Student: A loop leucine, offering both its side chain and its backbone to the binder, marks this site on a Salinibacter ruber glycosyltransferase involved in cell wall biosynthesis.

The target sequence is: MAKEARKSLLLSDARIEVIPNGLDPETFRLRDTEGISSAMEIPEDHRVILFLASSTRQRRKGFDLLDEALSELRAERTTLVSIGGESPEFHAPQPHVHLGSMKSDLLLSVFYSLADVFVIPSRQDNLPNTVLESMACGTPVVGFKTGGIPDMVRPGETGWLAEGEDVRELRNALESALEDDAERRRRGKRCRTVVENEYTLDVQAAGYEKLYGDLLRRQENY

The starting minibinder, of 63 residues, is: MTEEEYLQAGFDYGIEVIRLYMSGIMSREELERANELLDALFTEPNEENRQGIRRYVEMVRNK

Predicted starting complex, target first:
Amino acid sequence: MAKEARKSLLLSDARIEVIPNGLDPETFRLRDTEGISSAMEIPEDHRVILFLASSTRQRRKGFDLLDEALSELRAERTTLVSIGGESPEFHAPQPHVHLGSMKSDLLLSVFYSLADVFVIPSRQDNLPNTVLESMACGTPVVGFKTGGIPDMVRPGETGWLAEGEDVRELRNALESALEDDAERRRRGKRCRTVVENEYTLDVQAAGYEKLYGDLLRRQENY
Amino acid sequence: MTEEEYLQAGFDYGIEVIRLYMSGIMSREELERANELLDALFTEPNEENRQGIRRYVEMVRNK
Repeated sequence: MAKEARKSLLLSDARIEVIPNGLDPETFRLRDTEGISSAMEIPEDHRVILFLASSTRQRRKGFDLLDEALSELRAERTTLVSIGGESPEFHAPQPHVHLGSMKSDLLLSVFYSLADVFVIPSRQDNLPNTVLESMACGTPVVGFKTGGIPDMVRPGETGWLAEGEDVRELRNALESALEDDAERRRRGKRCRTVVENEYTLDVQAAGYEKLYGDLLRRQENY
Repeated sequence: MTEEEYLQAGFDYGIEVIRLYMSGIMSREELERANELLDALFTEPNEENRQGIRRYVEMVRNK
């Protein structure tokens, strides 16, 4: 008798909640970047766009779409910084600094903090950790509405989104982010708050505990 | 040295690596090697890894 009463509740796969990925907010946070822009020879009045991928030449990461967007960008005083395994081919007129591969989270957090905008022009991405990492460092995101990116980036709140592979919309989003310092800073601050409330390892752990507790309470209702 | 002092050394060497690269003294291939040594120091902050990046930067500077 006890066996049959437990099967129907414990085997219900219909109760699956999406629990967000977690990150360590002490590793990814706003860092002191003093001296780094000058070492990179970035003019003090330039805004910094960061592109990061394990391989910058993968078509799915969309560096070519970014290059095309920047070719007709109206915003002045902009530098592109790229991090990844290969130096991408860059033909647009902005200064470009490529820093090679970096795997240390601490080192990456410095460059997220340095950037004014993190750009993720991916044709395909699932739930890219780089979006959460940038947000944890207070850096707003510009990207395409592809894969899991729209689940993490909130237009008007934490960044800007363009329709997938739409270069003109990507350019317009970048211009909006670069030209309005107050709004960019406001969305950057909002990024950190969202991560602390929704995407930390502690929040992830609490989500699993709540789900397990809810399942146990259902079991106890007779 | 404390862990914090090793990490500060990593930051200081990172700035030096960038300066050597931007000035043309450090090649692109040398930058990639320096980044690997910096990654090691930031991942395992210890004297061995600090010396690894230190010796490499000195070698590149003095070639």

How do they meet?

Tutor: All structures and binding effects here are computed predictions, with no laboratory measurement behind them. The binder's first helix lies against a largely nonpolar target patch that includes Ile36, Ala39, Met40, Val110 and Phe111. Its second helix follows the target loop from that leucine, Leu99, to Ser104, hydrogen bonding to the backbone. Each round is compared with the best design so far, the reference.

Student: Binder Met22, in the first helix, rests against target Met40, Glu41 and Val97. What is the expected affinity change for M22A?

Tutor: A large decrease. Alanine keeps only target Met40, and binder Glu32 loses its hydrogen bond to the target's Ser101 backbone. A methyl group is probably too short to cover this patch.

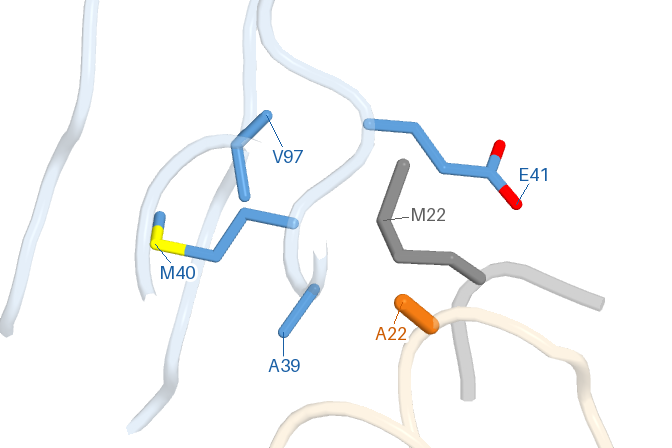
M22A beside target Ala39, Met40, Glu41 and Val97, with the old side chain gray, the new one orange and target residues blue. In every panel, a dashed line is a polar contact in that particular model; the text counts only contacts that most of the models share.

Student: Binder Arg19 touches target Ala39, Arg28 grazes target Gly85, Ser87 and His98, and Asp39 bonds to the target backbone at Lys103 and Ser104. Would predicted binding be better or worse after R19M, R28G and D39E?

Tutor: Much worse, with no reliable placement of the binder. Glycine may loosen the second helix, or glutamate overshoot the loop, but these effects cannot be separated.

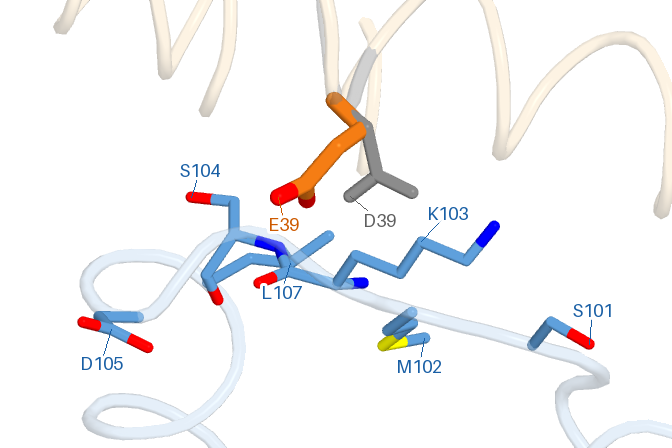
D39E overlaid on the reference pose, along target Ser101 to Asp105.

Student: Is binding preserved with R19F, M22E and R28T, at the binder positions facing target Ala39, Met40 and His98, respectively?

Tutor: No, it is predicted to fall sharply, and no convincing complex forms. A carboxylate near target Glu41 could be repelled, though either other replacement may contribute.

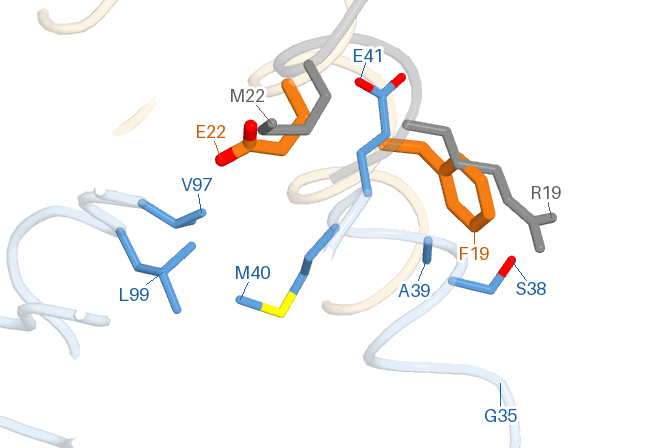
M22E and R19F near target Ala39, Met40, Glu41 and Val97.

Student: Binder Leu31, in the second helix, leans on target Leu99. With L31A, would the binder hold on more firmly?

Tutor: No, far less firmly in the prediction, which leaves its position uncertain. The leucine pairing probably buries nonpolar surface that alanine cannot reach.

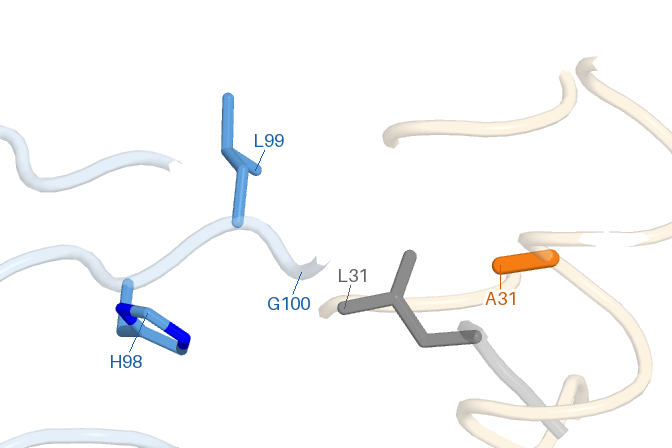
L31A beside target His98, Leu99 and Gly100.

Student: Binder Leu7 brushes target Leu106, Glu32 meets target Gly100 and Ser101, and Phe42 covers target Leu106 and Leu107. Does combining L7F, E32M and F42I favour or disfavour binding?

Tutor: It strongly disfavours modelled binding, and no dependable arrangement emerges. Methionine cannot reproduce glutamate's hydrogen bonding, and isoleucine may cover the leucines poorly, but neither is tested alone.

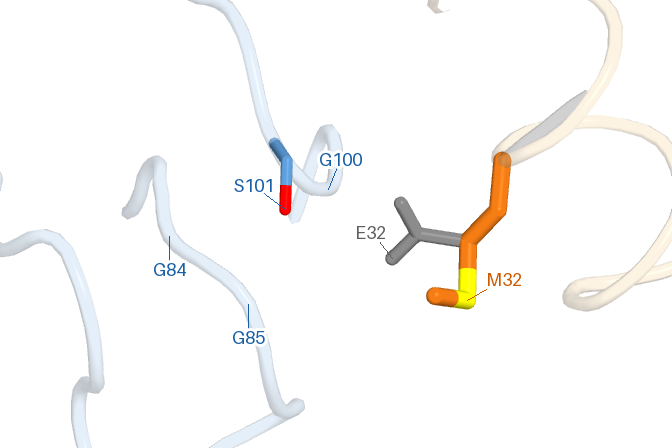
E32M superimposed on the reference pose, near target Gly85, Gly100 and Ser101.

Student: Binder Arg28, in the second helix, only skims target Gly85, Ser87 and His98. What affinity change is expected from R28Q?

Tutor: An increase, so this becomes the reference. Glutamine lightly touches target Ser87, His98 and Gly100, while binder Tyr21 gains a hydrogen bond to the target's His98 backbone. The smaller, neutral side chain may help indirectly, by letting the binder settle against that strand.

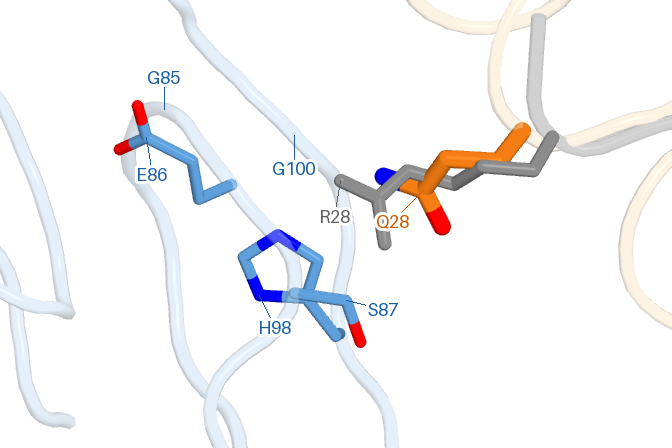
R28Q among target Gly85, Ser87, His98 and Gly100.

Student: Binder Leu38, on the same helix, has no lasting target contact. Would binding be better or worse after L38K?

Tutor: Far worse, according to the prediction, with no settled binding mode. Target contacts don't explain this; perhaps the leucine supports the binder's own fold.

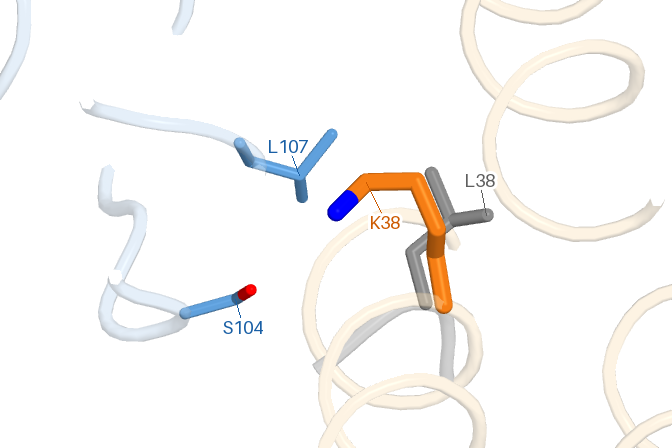
L38K laid onto the reference pose, near target Ser104 and Leu107.

Student: Binder Ile18 nestles against target Ala39, Met40 and Phe111, while binder Met22 and Leu31 still meet target Met40 and Leu99, respectively. Is binding preserved with I18F, M22Y and L31I?

Tutor: No, computed binding is greatly reduced, and the docking is uncertain. The rings may crowd the interface, or isoleucine's branching may fit poorly; the cause isn't isolated.

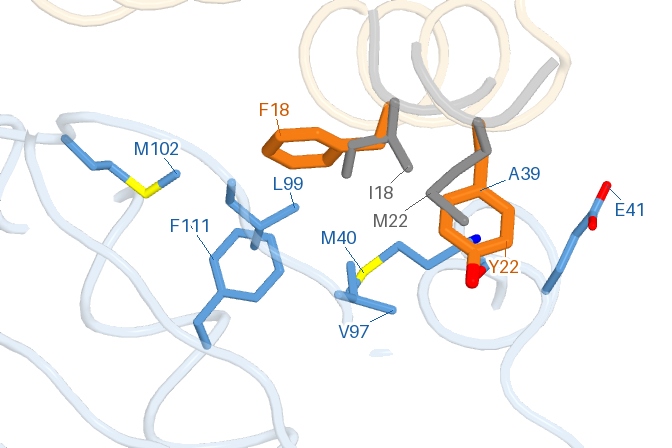
I18F and M22Y facing target Ala39, Met40, Glu41, Val97 and Phe111.

Student: Back at binder Leu38, which lacks a steady target partner, would L38Y give a firmer hold?

Tutor: No, a much weaker one is predicted, without a trustworthy pose. Since lysine and tyrosine both fare badly, this position may need a nonpolar side chain of moderate size.

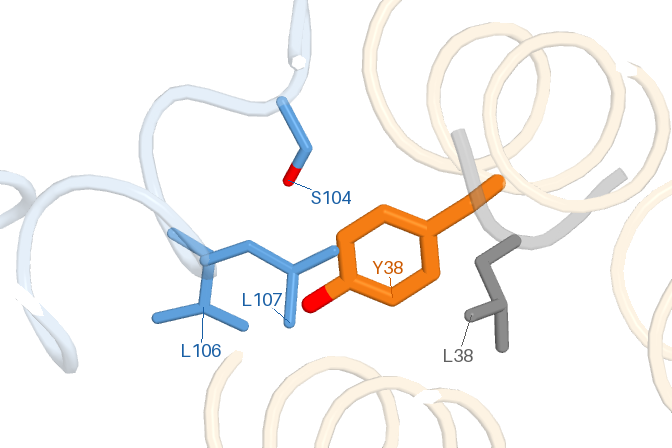
L38Y near target Ser104, Leu106 and Leu107.

Student: Binder Ile18 and Arg19 share target Ala39, and binder Glu32 hydrogen bonds to target Ser101. Do I18T, R19K and E32R together favour or disfavour binding?

Tutor: They heavily disfavour it in the model, leaving the complex undefined. Threonine offers less nonpolar surface, and arginine reverses glutamate's charge. Either might be responsible.

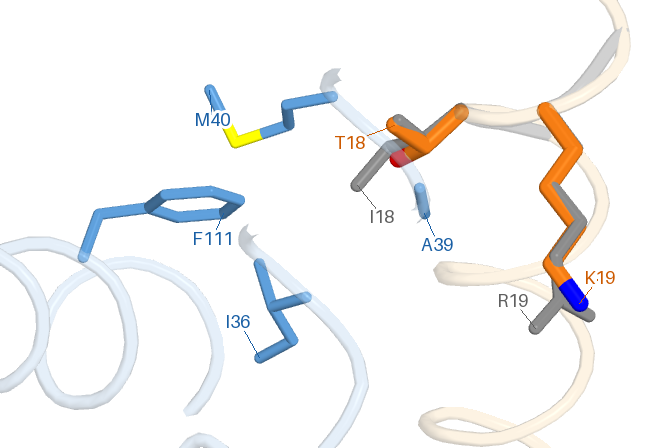
I18T and R19K placed on the reference pose, by target Ile36, Ala39, Met40 and Phe111.

Student: Binder Phe11 contacts target Val110, Leu31 contacts target Leu99, and Asn35 bonds to the target backbone at Leu99 and Ser101. What affinity change is expected for F11L, L31F and N35D?

Tutor: A decrease. Binder Leu11 now meets target Leu106, Phe31 meets target Met102, and Asp35 bonds to the target backbone at Lys103 and Ser104. Binder Ile18 and Met22 both lose target Met40, and binder Tyr21 loses its hydrogen bond, suggesting that the new contacts come at the first helix's expense.

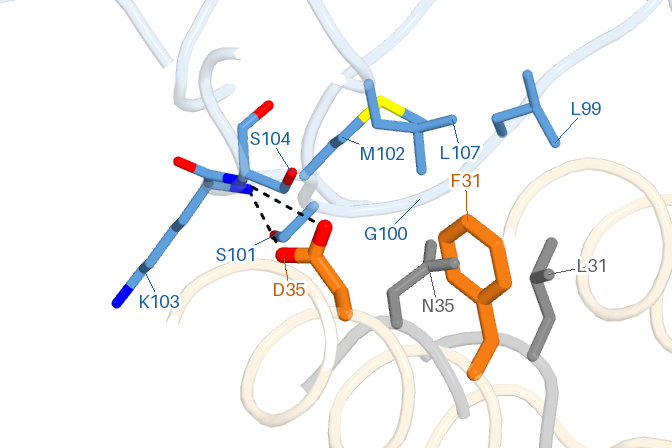
N35D and L31F along target Leu99 to Ser104.

Student: Would binding be better or worse after N35D alone, replacing the amide that bridges target Leu99 and Ser101?

Tutor: Much worse, as modelled. Aspartate again bonds to the target backbone at Lys103 and Ser104, the binder shifts, and its Tyr21 loses the bond to target His98. Unlike asparagine, aspartate's charged side chain cannot donate a hydrogen bond, which may drive it to different partners.

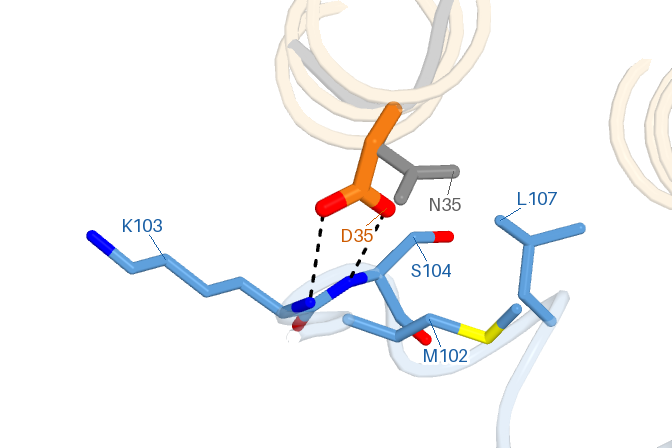
N35D near target Met102, Lys103, Ser104 and Leu107, with the old binder laid onto the new pose.

Student: With N35I at that same backbone-bonding position, would the binder grip more firmly?

Tutor: No, its predicted grip is far weaker. Isoleucine touches target Met102, but its side chain cannot hydrogen bond, and binder Glu32 loses target Gly100 and Ser101. Nonpolar contact alone seems insufficient here.

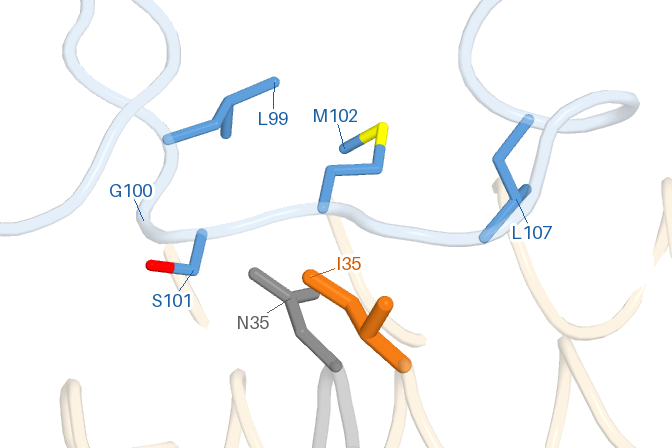
N35I beside target Leu99, Gly100, Ser101 and Met102.

Student: Binder Asp39, in the second helix, holds the target backbone at Lys103 and Ser104. Does D39Q favour or disfavour binding?

Tutor: It strongly disfavours predicted binding. Glutamine bonds instead to target Ser104 and the Asp105 backbone, while binder Glu32 loses its backbone bond to target Ser101. A short carboxylate probably suits this loop better than a longer, neutral amide.

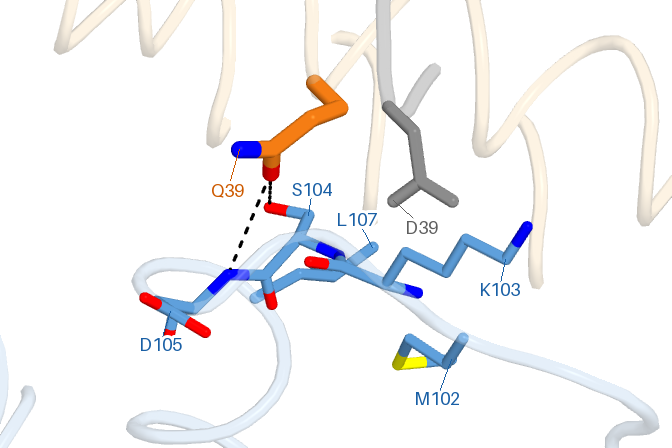
D39Q next to target Lys103, Ser104 and Asp105.

Student: Binder Gly14, in the first helix, has no steady contact, Met22 lies on target Met40, Glu41 and Val97, and Asn35 bridges target Leu99 and Ser101. What affinity change is expected for G14F, M22K and N35W?

Tutor: A large increase, making this the reference. Binder Phe14 reaches target Ile36, Leu107, Val110 and Phe111. Binder Trp35 keeps the backbone bond to target Leu99 and presses against target Leu99, Met102 and Leu107. Binder Lys22 retains target Met40 and Glu41, though binder Phe11 lets go of target Val110. The rings plausibly fill vacant hydrophobic space, with tryptophan still donating a hydrogen bond, while lysine supplies length and a charge suited to glutamate. No single replacement can take the credit.

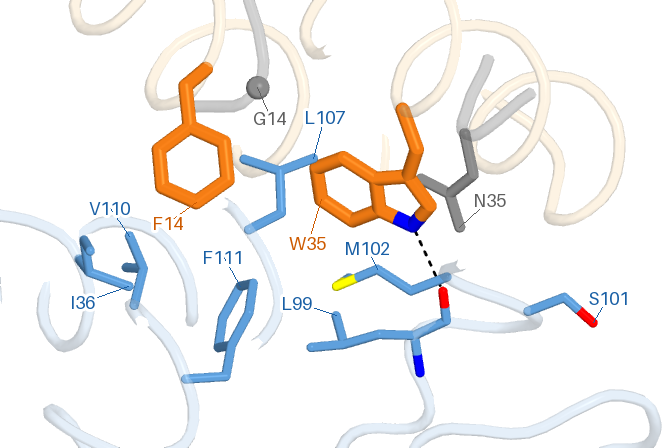
N35W and G14F against target Ile36, Leu99, Met102, Leu107, Val110 and Phe111.

Student: Binder Glu32, Trp35 and Asp39 now hydrogen bond to target Ser101, Leu99 and Ser104, respectively. Is binding preserved with E32R, W35H and D39E?

Tutor: No, it is predicted to drop steeply. Arginine finds no stable partner, histidine keeps the backbone bond but loses tryptophan's packing, and glutamate touches target Lys103 and Ser104 without hydrogen bonding. Binder Phe14 also loses target Ile36 and Val110. The surviving backbone bond apparently cannot offset these combined losses.

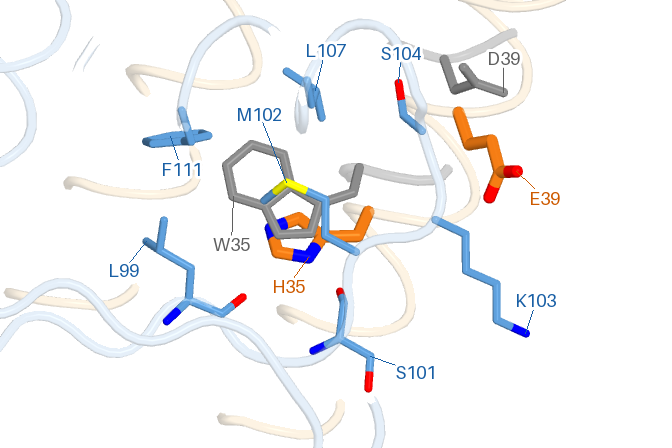
W35H and D39E near target Leu99, Met102, Lys103, Ser104 and Leu107.

Student: Which design comes out best overall?

Tutor: The one carrying G14F, M22K, R28Q and N35W, which is predicted to bind far better than the start.

Its sequence is: MTEEEYLQAGFDYFIEVIRLYKSGIMSQEELERAWELLDALFTEPNEENRQGIRRYVEMVRNK

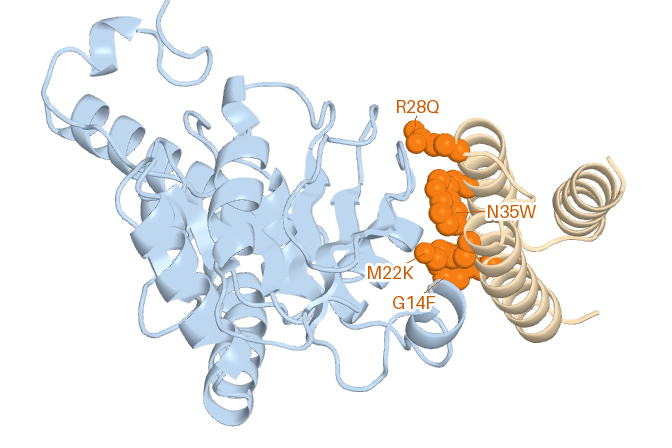
The whole final complex, with the target pale blue, the binder pale orange and the side chains from G14F, M22K, R28Q and N35W as orange spheres.

Student: What does this target want from a binder?

Tutor: The predictions favour filling its hydrophobic patch while hydrogen bonding along the neighbouring loop. On the binder, aromatic Phe14 and Trp35 cover the area around target Leu107, although they arrive together with Lys22 and are supported only as a set. Binder Ile15, Ile18, Leu31 and Phe42 extend the nonpolar contact, and position 22 seems to need a long side chain, such as methionine or lysine.

For the polar contacts, the predictions favour a donor at binder position 35 for the target's Leu99 backbone, with glutamate at 32 and short aspartate at 39 facing target Ser101 and Ser104. Glutamine is preferred over arginine at binder position 28, perhaps because it helps Tyr21 bond to target His98.

The single replacements argue against alanine at binder position 22 or 31, aspartate or isoleucine at 35, glutamine at 39, and lysine or tyrosine at 38, even though that position has no steady target contact. Changing binder Ile18, Arg19, Glu32 or Phe42 also looks risky, but that evidence comes only from combined replacements.